# Mutations in a nanobody directed at a Pseudomonas DUF7480 protein

The target was a DUF7480 domain-containing protein from an unclassified Pseudomonas.

Target sequence: MMNKPLVLAAVILVGGCHGGAHAPQAYRAQVAAENGQLCVTLPDTRPGEYLRSLNIEDATTPRQGRVLGYPWQPGQYQPAAAGQCLPLLGYGFEAGHRYNLAVTVAVPDAQAGNGIGSGRFFSASFTLQGQPGAWQVVGEGR

Starting nanobody, numbered sequentially along its chain: QVQLVESGGGLVQPGRSLRLSCAASGYDLSLLFMAWYRQAPGKQRELVASIANDGLTMYADSVKGRFTISRDNGKNTVYLQMNSLKPEDTAVYYCNVILRDYWGQGTQVTVSS

Modelled complex:
């Protein structure tokens, strides 16, 4: 059931979405191993954007999700620097597991009820092999 | 398995409102990062709005100020309130669990005089 892009007489068009084909995402995070360390980077961030949350689902059975927050108060915001490895906040990755993640960035706004004026997210999926200090990002990661 | 069912679409005149619902089963929505996408005929699917599991909402520029995404965790449901509808909003609307890449079947919205 799934479908994609444009095929076709009926693409996809028998209800649903697309296969192998990933639904368009507004923005993608990039995930790699650098010197054995897991590195998540955000391309194309904008001035004034700060890291807000790291949302991770371990998609290996049983599935488990976690939301980890970056400091979100004046004087402690962490800039969302494009292309730099972001802090992973001590999340315990495990070898052989498949993960989905989303990183949210936001522009602080003291007049908004939650202190957030606008936001975007970046997402990725990947499979992790190896061990801490010697990770490999493998499988169908994006 | 997570199952998502969208509802609330229909045919309406420009300027009117619709409220879409996305009911989830098989997983607790309070743990999920949800989005609404739409796909018009002949076009790629595009992000419309998202709501993170901490409540942060984000919108495409084309719908800001007109659409509102929200979540009722007690009903395991995500909503899209669509006000001031325009013909350009005509599309099939899908909800999606971003972190799990699961999609619903979609609900058609047609805005036409």

All structures here were modeled, and every effect on binding is a prediction rather than a measurement.

Candidate 1. Ser50 to Ala, in the nanobody's CDR2, improved predicted binding. Both side chains only grazed the target's Phe121, although the nanobody shifted its position. Removing a hydroxyl beside an aromatic ring may have suited a nonpolar setting, but the contacts offered no clear explanation. This candidate replaced the starting design as the incumbent.

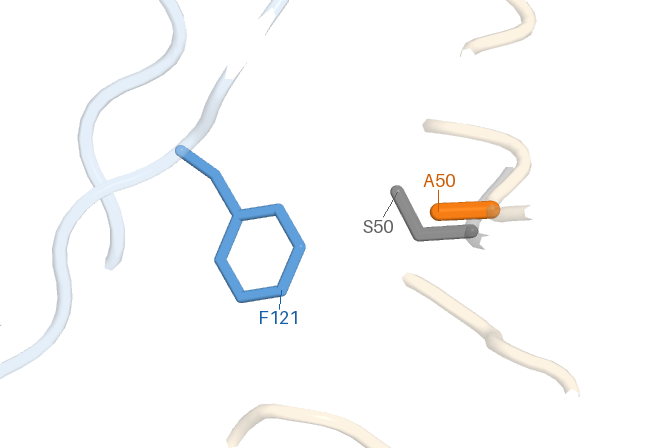
Ser50 to Ala beside the target's Phe121, with the old side chain in gray, the new one in orange and target residues in blue. Each close-up shows one of several predicted models, with close polar atoms joined by dashes; the discussion ignores those that don't recur across predictions.

Candidate 2. With Asp54 to Trp, in CDR2, predicted affinity fell sharply. The aspartate had formed a salt bridge with the target's Arg52, and the mutant could not be placed reliably on the target. A bulky, neutral indole cannot supply that charge pairing, which probably accounted for the loss. Asp54 stayed.

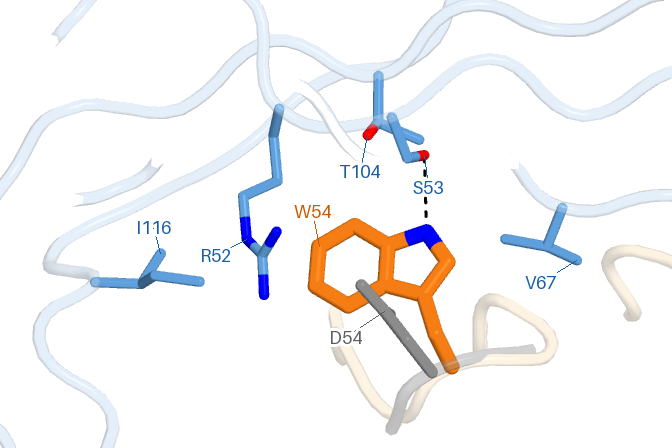
Asp54 to Trp, with the target's Arg52, Ser53, Val67, Thr104 and Ile116.

Candidate 3. Leu31 to Gln and Phe33 to Tyr in CDR1, together with Arg100 to Gln in CDR3, were expected to give a weaker binder. In the incumbent, Leu31 brushed the target's Gly65, Phe33 lay against its Ala102, Thr104 and Phe121, and Arg100 formed a salt bridge with its Glu57. The candidate had no dependable bound arrangement and was set aside, with no single mutation identifiable as the cause.

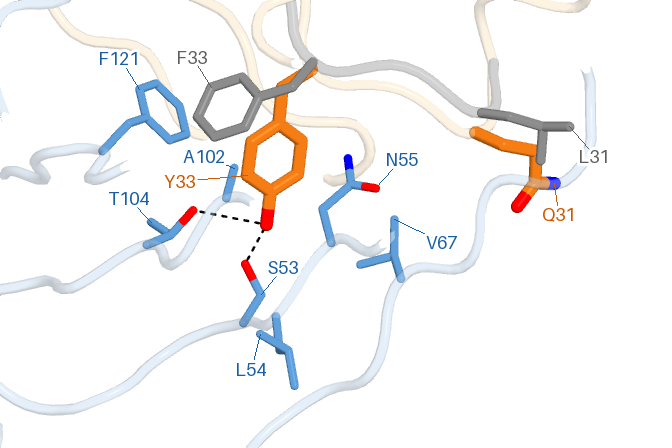
Phe33 to Tyr and Leu31 to Gln, near the target's Asn55, Val67, Ala102, Thr104 and Phe121.

Candidate 4. Arg100 to Gln, made alone, was expected to help. The salt bridge to the target's Glu57 gave way to a hydrogen bond and close packing with the same residue. The nanobody moved, and its Tyr27 met the target's Gln64. A neutral amide may have kept a polar link while avoiding repulsion from the target's Arg63, which had been close to Arg100 in the starting design. This became the incumbent.

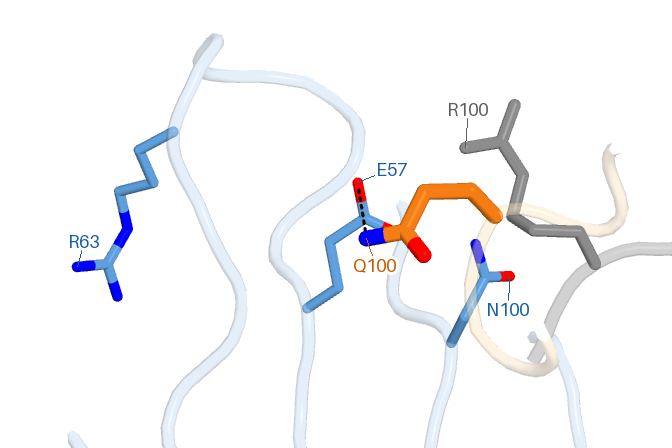
Arg100 to Gln, with the target's Glu57, Arg63 and Asn100.

Candidate 5. Met58 to Leu, in CDR2, greatly reduced predicted binding. Methionine had reached the target's Gly119, Arg120 and Phe121, whereas leucine missed Phe121. The nanobody shifted and gained contacts with the target's Arg52 and Gly117, but the Asp54 salt bridge broke and its Leu56 left the target's Thr104. The longer, unbranched methionine apparently fitted in a way that leucine could not, and it was retained.

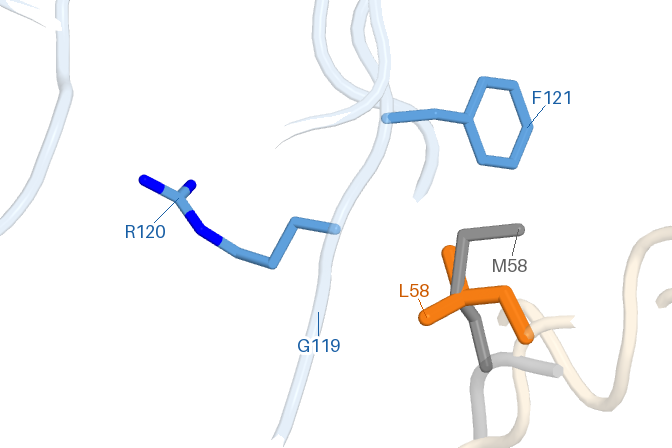
Met58 to Leu, beside the target's Gly119, Arg120 and Phe121.

Candidate 6. Phe33 to Arg was expected to produce a much weaker binder. The CDR1 ring had rested on the target's Asn55, Ala102, Thr104 and Phe121, and with arginine the model settled on no trustworthy complex. Covering this largely nonpolar patch with a charged group would probably cost hydration without offering a compensating partner. The incumbent stood.

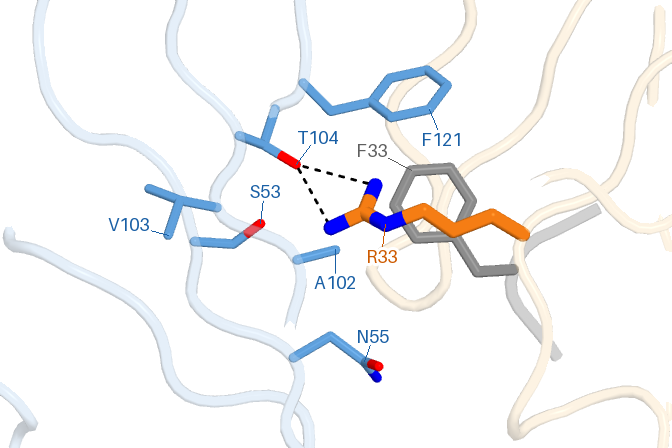
Phe33 to Arg, among the target's Ser53, Asn55, Ala102, Thr104 and Phe121.

Candidate 7. Predicted affinity fell with Phe33 to Ile. Isoleucine kept the contact with the target's Asn55 but lost Ala102, Thr104 and Phe121, and the nanobody's Tyr27 parted from the target's Gln64. Hydrophobic character alone thus seemed insufficient, since the patch appeared to need the reach and flat face of a ring. The mutation was dropped.

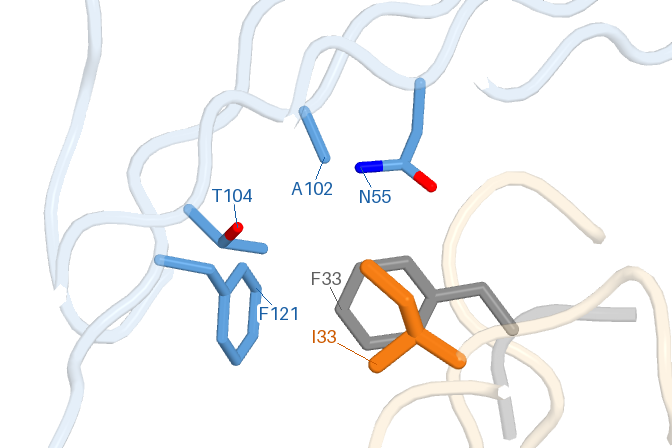
Phe33 to Ile, with the target's Asn55, Ala102, Thr104 and Phe121.

Candidate 8. Leu31 to Met, Asp54 to Ser and Ile98 to Phe together lowered predicted affinity steeply. The original residues had engaged the target's Gln64, Arg52 and Phe121, respectively, while the candidate's placement was too uncertain to interpret. Loss of the Asp54 salt bridge was a plausible cause, given candidate 2, but the effects could not be separated. None of these mutations was carried forward from this candidate.

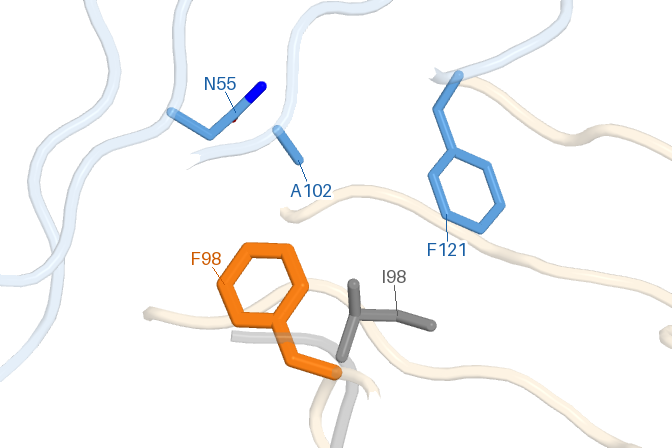
Ile98 to Phe, with the variant laid onto the earlier design's pose, near the target's Asn55, Ala102 and Phe121.

Candidate 9. Ile98 to Lys, in CDR3, was expected to hurt. Lysine still lay against the target's Phe121, as isoleucine had, but the nanobody's Phe33 lost touch with the target's Asn55. The lysine's hydrocarbon stem could stand in for some of the packing, while its charge gained no salt bridge and was probably a liability here. The incumbent was unchanged.

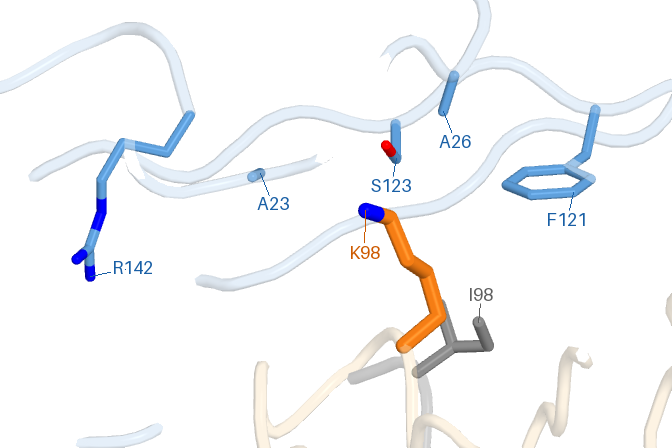
Ile98 to Lys, with the target's Ala23, Ala26, Phe121, Ser123 and Arg142.

Candidate 10. Combining Asp54 to Ala, Leu99 to Tyr and Gln100 to His reduced predicted binding severely. In the incumbent, Asp54 paired with the target's Arg52, and Gln100 hydrogen-bonded to its Glu57. Leu99 lay along target residues 55 to 57 and 100 to 102, with a backbone hydrogen bond to Asn100. No credible complex emerged for the candidate, which was discarded. The missing carboxylate was again suspect, although either CDR3 mutation could have contributed.

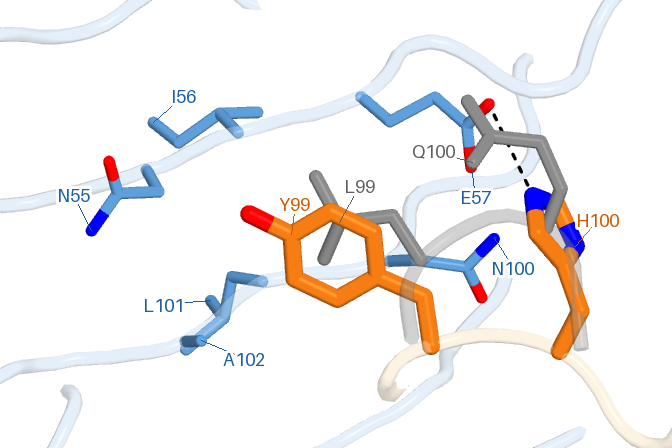
Leu99 to Tyr and Gln100 to His, beside the target's Asn55, Ile56, Glu57, Asn100, Leu101 and Ala102.

Candidate 11. For Phe33 to Lys, predicted affinity dropped markedly. The ring's contacts with the target's Asn55, Ala102, Thr104 and Phe121 had no reliably modeled replacement. Both positively charged substitutes had now fared worse than isoleucine, suggesting that charge added a penalty beyond loss of the ring. Phe33 remained.

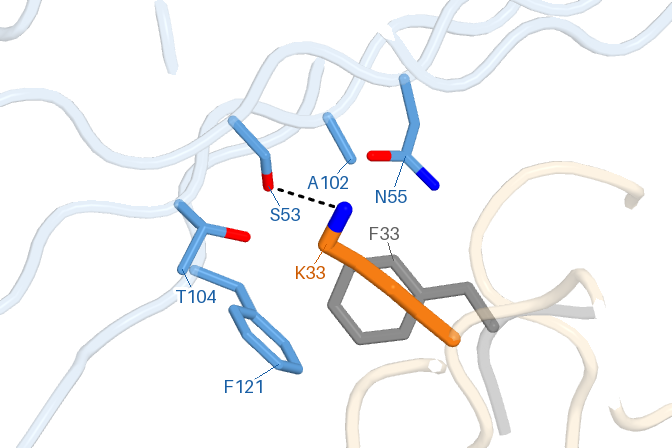
Phe33 to Lys, with the target's Ser53, Asn55, Ala102, Thr104 and Phe121.

Candidate 12. Asp54 to Gln was expected to give a far weaker binder. Glutamine can form hydrogen bonds but cannot reproduce the salt bridge to the target's Arg52, and the bound position again became uncertain. Since a polar amide did no more to rescue the site than tryptophan had, negative charge seemed the likely requirement. The incumbent was kept.

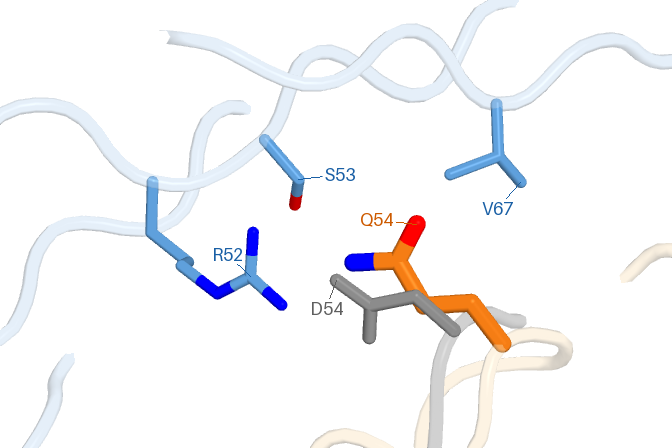
Asp54 to Gln, near the target's Arg52, Ser53 and Val67.

Candidate 13. Leu31 to Ser, Ile98 to Phe and Leu99 to Ala were together expected to make a stronger binder. The nanobody reseated, and position 31 exchanged packing with the target's Gln64 for a backbone hydrogen bond to its Asn55. Phe98 spread beyond the target's Phe121 to Ala26, Ala102 and Ser123. Ala99 gave up leucine's extensive contacts and only skimmed the target's Ala23, Ser123 and Ser125. Elsewhere, the nanobody's Ala52 gained contact with Phe121 while its Leu47 lost it. A smaller neighbor may have let the new ring settle, though this comparison could not apportion credit. All three mutations entered the incumbent.

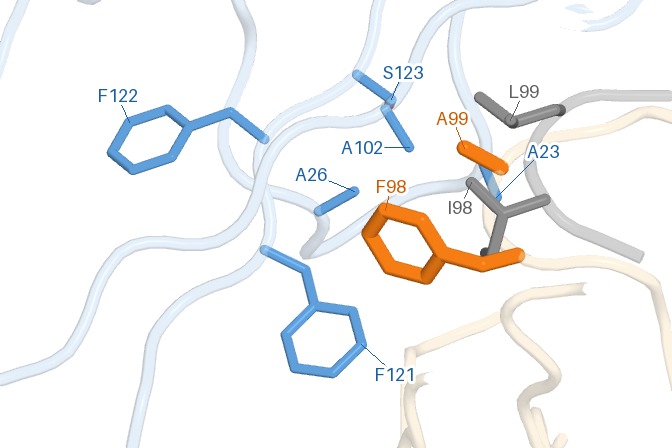
Leu99 to Ala and Ile98 to Phe, with the old binder laid onto the new pose, near the target's Ala23, Ala26, Ala102, Phe121 and Ser123.

Candidate 14. Asn53 to Ile, in CDR2, was expected to hurt considerably. Asparagine had rested against the target's Val67, and isoleucine added Asn55 and Gly65. As the nanobody shifted, Phe98 gained other target contacts, but the nanobody's Phe33, Arg45 and Ala52 lost the target's Ser53, Pro24 and Phe121, respectively. The branched side chain may have won local packing at the expense of the overall fit. Asn53 was retained.

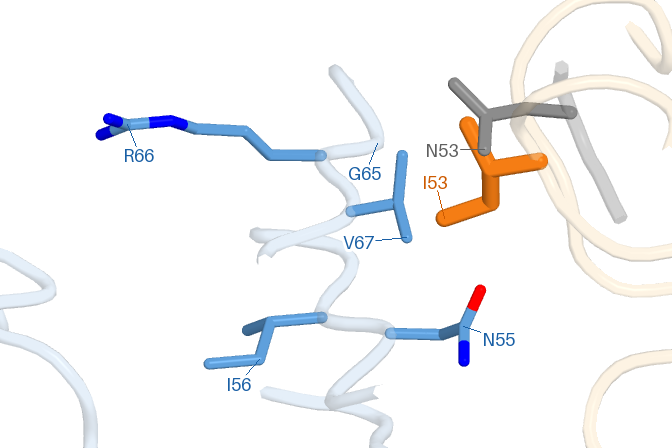
Asn53 to Ile, with the old binder laid onto the new pose, beside the target's Asn55, Gly65 and Val67.

Candidate 15. The reversion Ala99 to Leu strongly reduced predicted binding. Leucine recovered its backbone hydrogen bond to the target's Asn100 and its packing along residues 100 to 102, far more contact than alanine had made. However, the nanobody's Phe98 lost the target's Ala26, and its Arg45 lost Pro24. Alanine's value beside Phe98 therefore seemed to lie in leaving room, and it stayed.

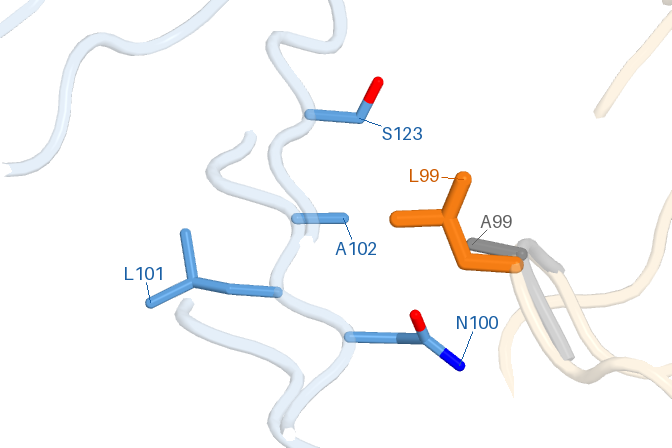
Ala99 to Leu, with the old binder laid onto the new pose, alongside the target's Asn100, Leu101, Ala102 and Ser123.

Candidate 16. Predicted affinity fell after Phe98 to Val. Valine held only the target's Phe121, surrendering Ala26, Ala102 and Ser123. The nanobody shifted, regaining some earlier contacts but losing those of its Phe33 with the target's Ser53 and its Ala52 with Phe121. A small branched group apparently could not span the surface covered by the ring, so Phe98 was kept.

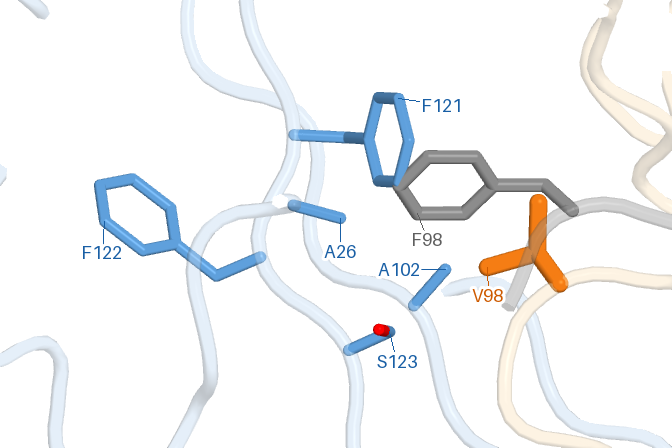
Phe98 to Val, with the target's Ala26, Ala102, Phe121, Phe122 and Ser123.

Candidate 17. Ser31 to Leu, restoring the original CDR1 residue, improved predicted binding. The backbone hydrogen bond to the target's Asn55 gave way to glancing contact with Asn55 and Val67, and the nanobody's Gln100 lost its hydrogen bond to the target's Glu57. These contacts did not explain the gain, but the result suggested that serine had not driven the improvement in candidate 13. The mutation was adopted.

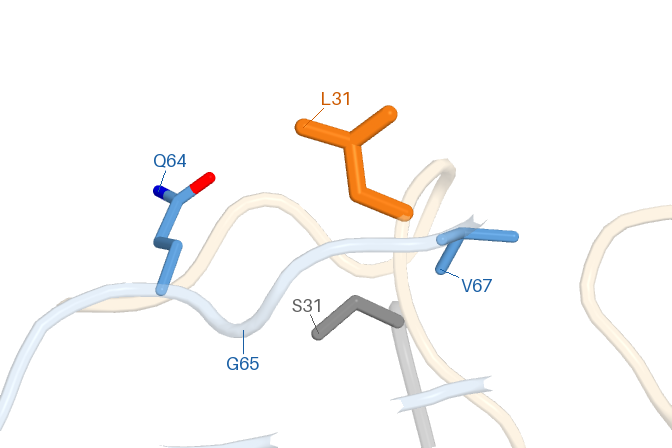
Ser31 to Leu, near the target's Gln64, Gly65 and Val67.

Candidate 17 was the best design overall, with a confidently modeled interface and predicted binding far stronger than at the start. Its net mutations were Ser50 to Ala, Ile98 to Phe, Leu99 to Ala and Arg100 to Gln.

Final nanobody: QVQLVESGGGLVQPGRSLRLSCAASGYDLSLLFMAWYRQAPGKQRELVAAIANDGLTMYADSVKGRFTISRDNGKNTVYLQMNSLKPEDTAVYYCNVFAQDYWGQGTQVTVSS

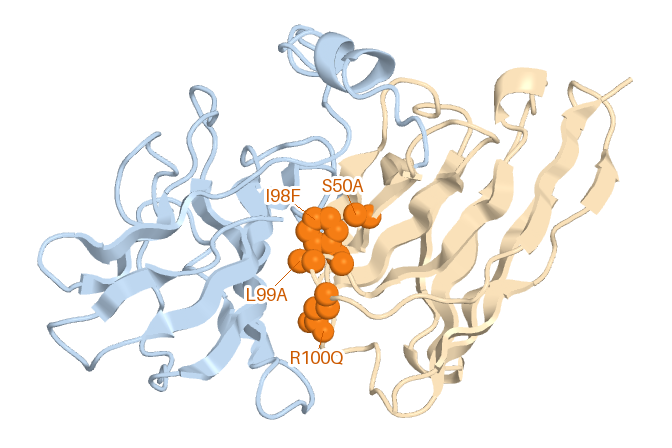
The whole final complex, with the target in pale blue, the nanobody in pale orange and side chains that differ from the start as orange spheres.

For this target, the predictions favored nonpolar coverage of the strand surface around Ala102, Thr104 and Phe121. On the nanobody, that meant phenylalanine at 33 and 98, methionine at 58 and a small alanine at 50. The nanobody's Ala52 and Leu56, never varied, also met the target's Phe121. Beside this patch, the predictions favored Asp54 opposite the target's Arg52, and every candidate lacking it was expected to bind far more weakly. Neutral glutamine was preferred to arginine at nanobody position 100, facing the target's Glu57, as were alanine to leucine at 99 and leucine to serine at 31.

The predictions disfavored positive charge or smaller aliphatic groups at nanobody positions 33 and 98, neutral replacements at 54, leucine at 58 and isoleucine at 53. They also argued against adding bulk merely to gain contacts, because at 53 and 99 extra local packing came with losses elsewhere and much weaker predicted binding.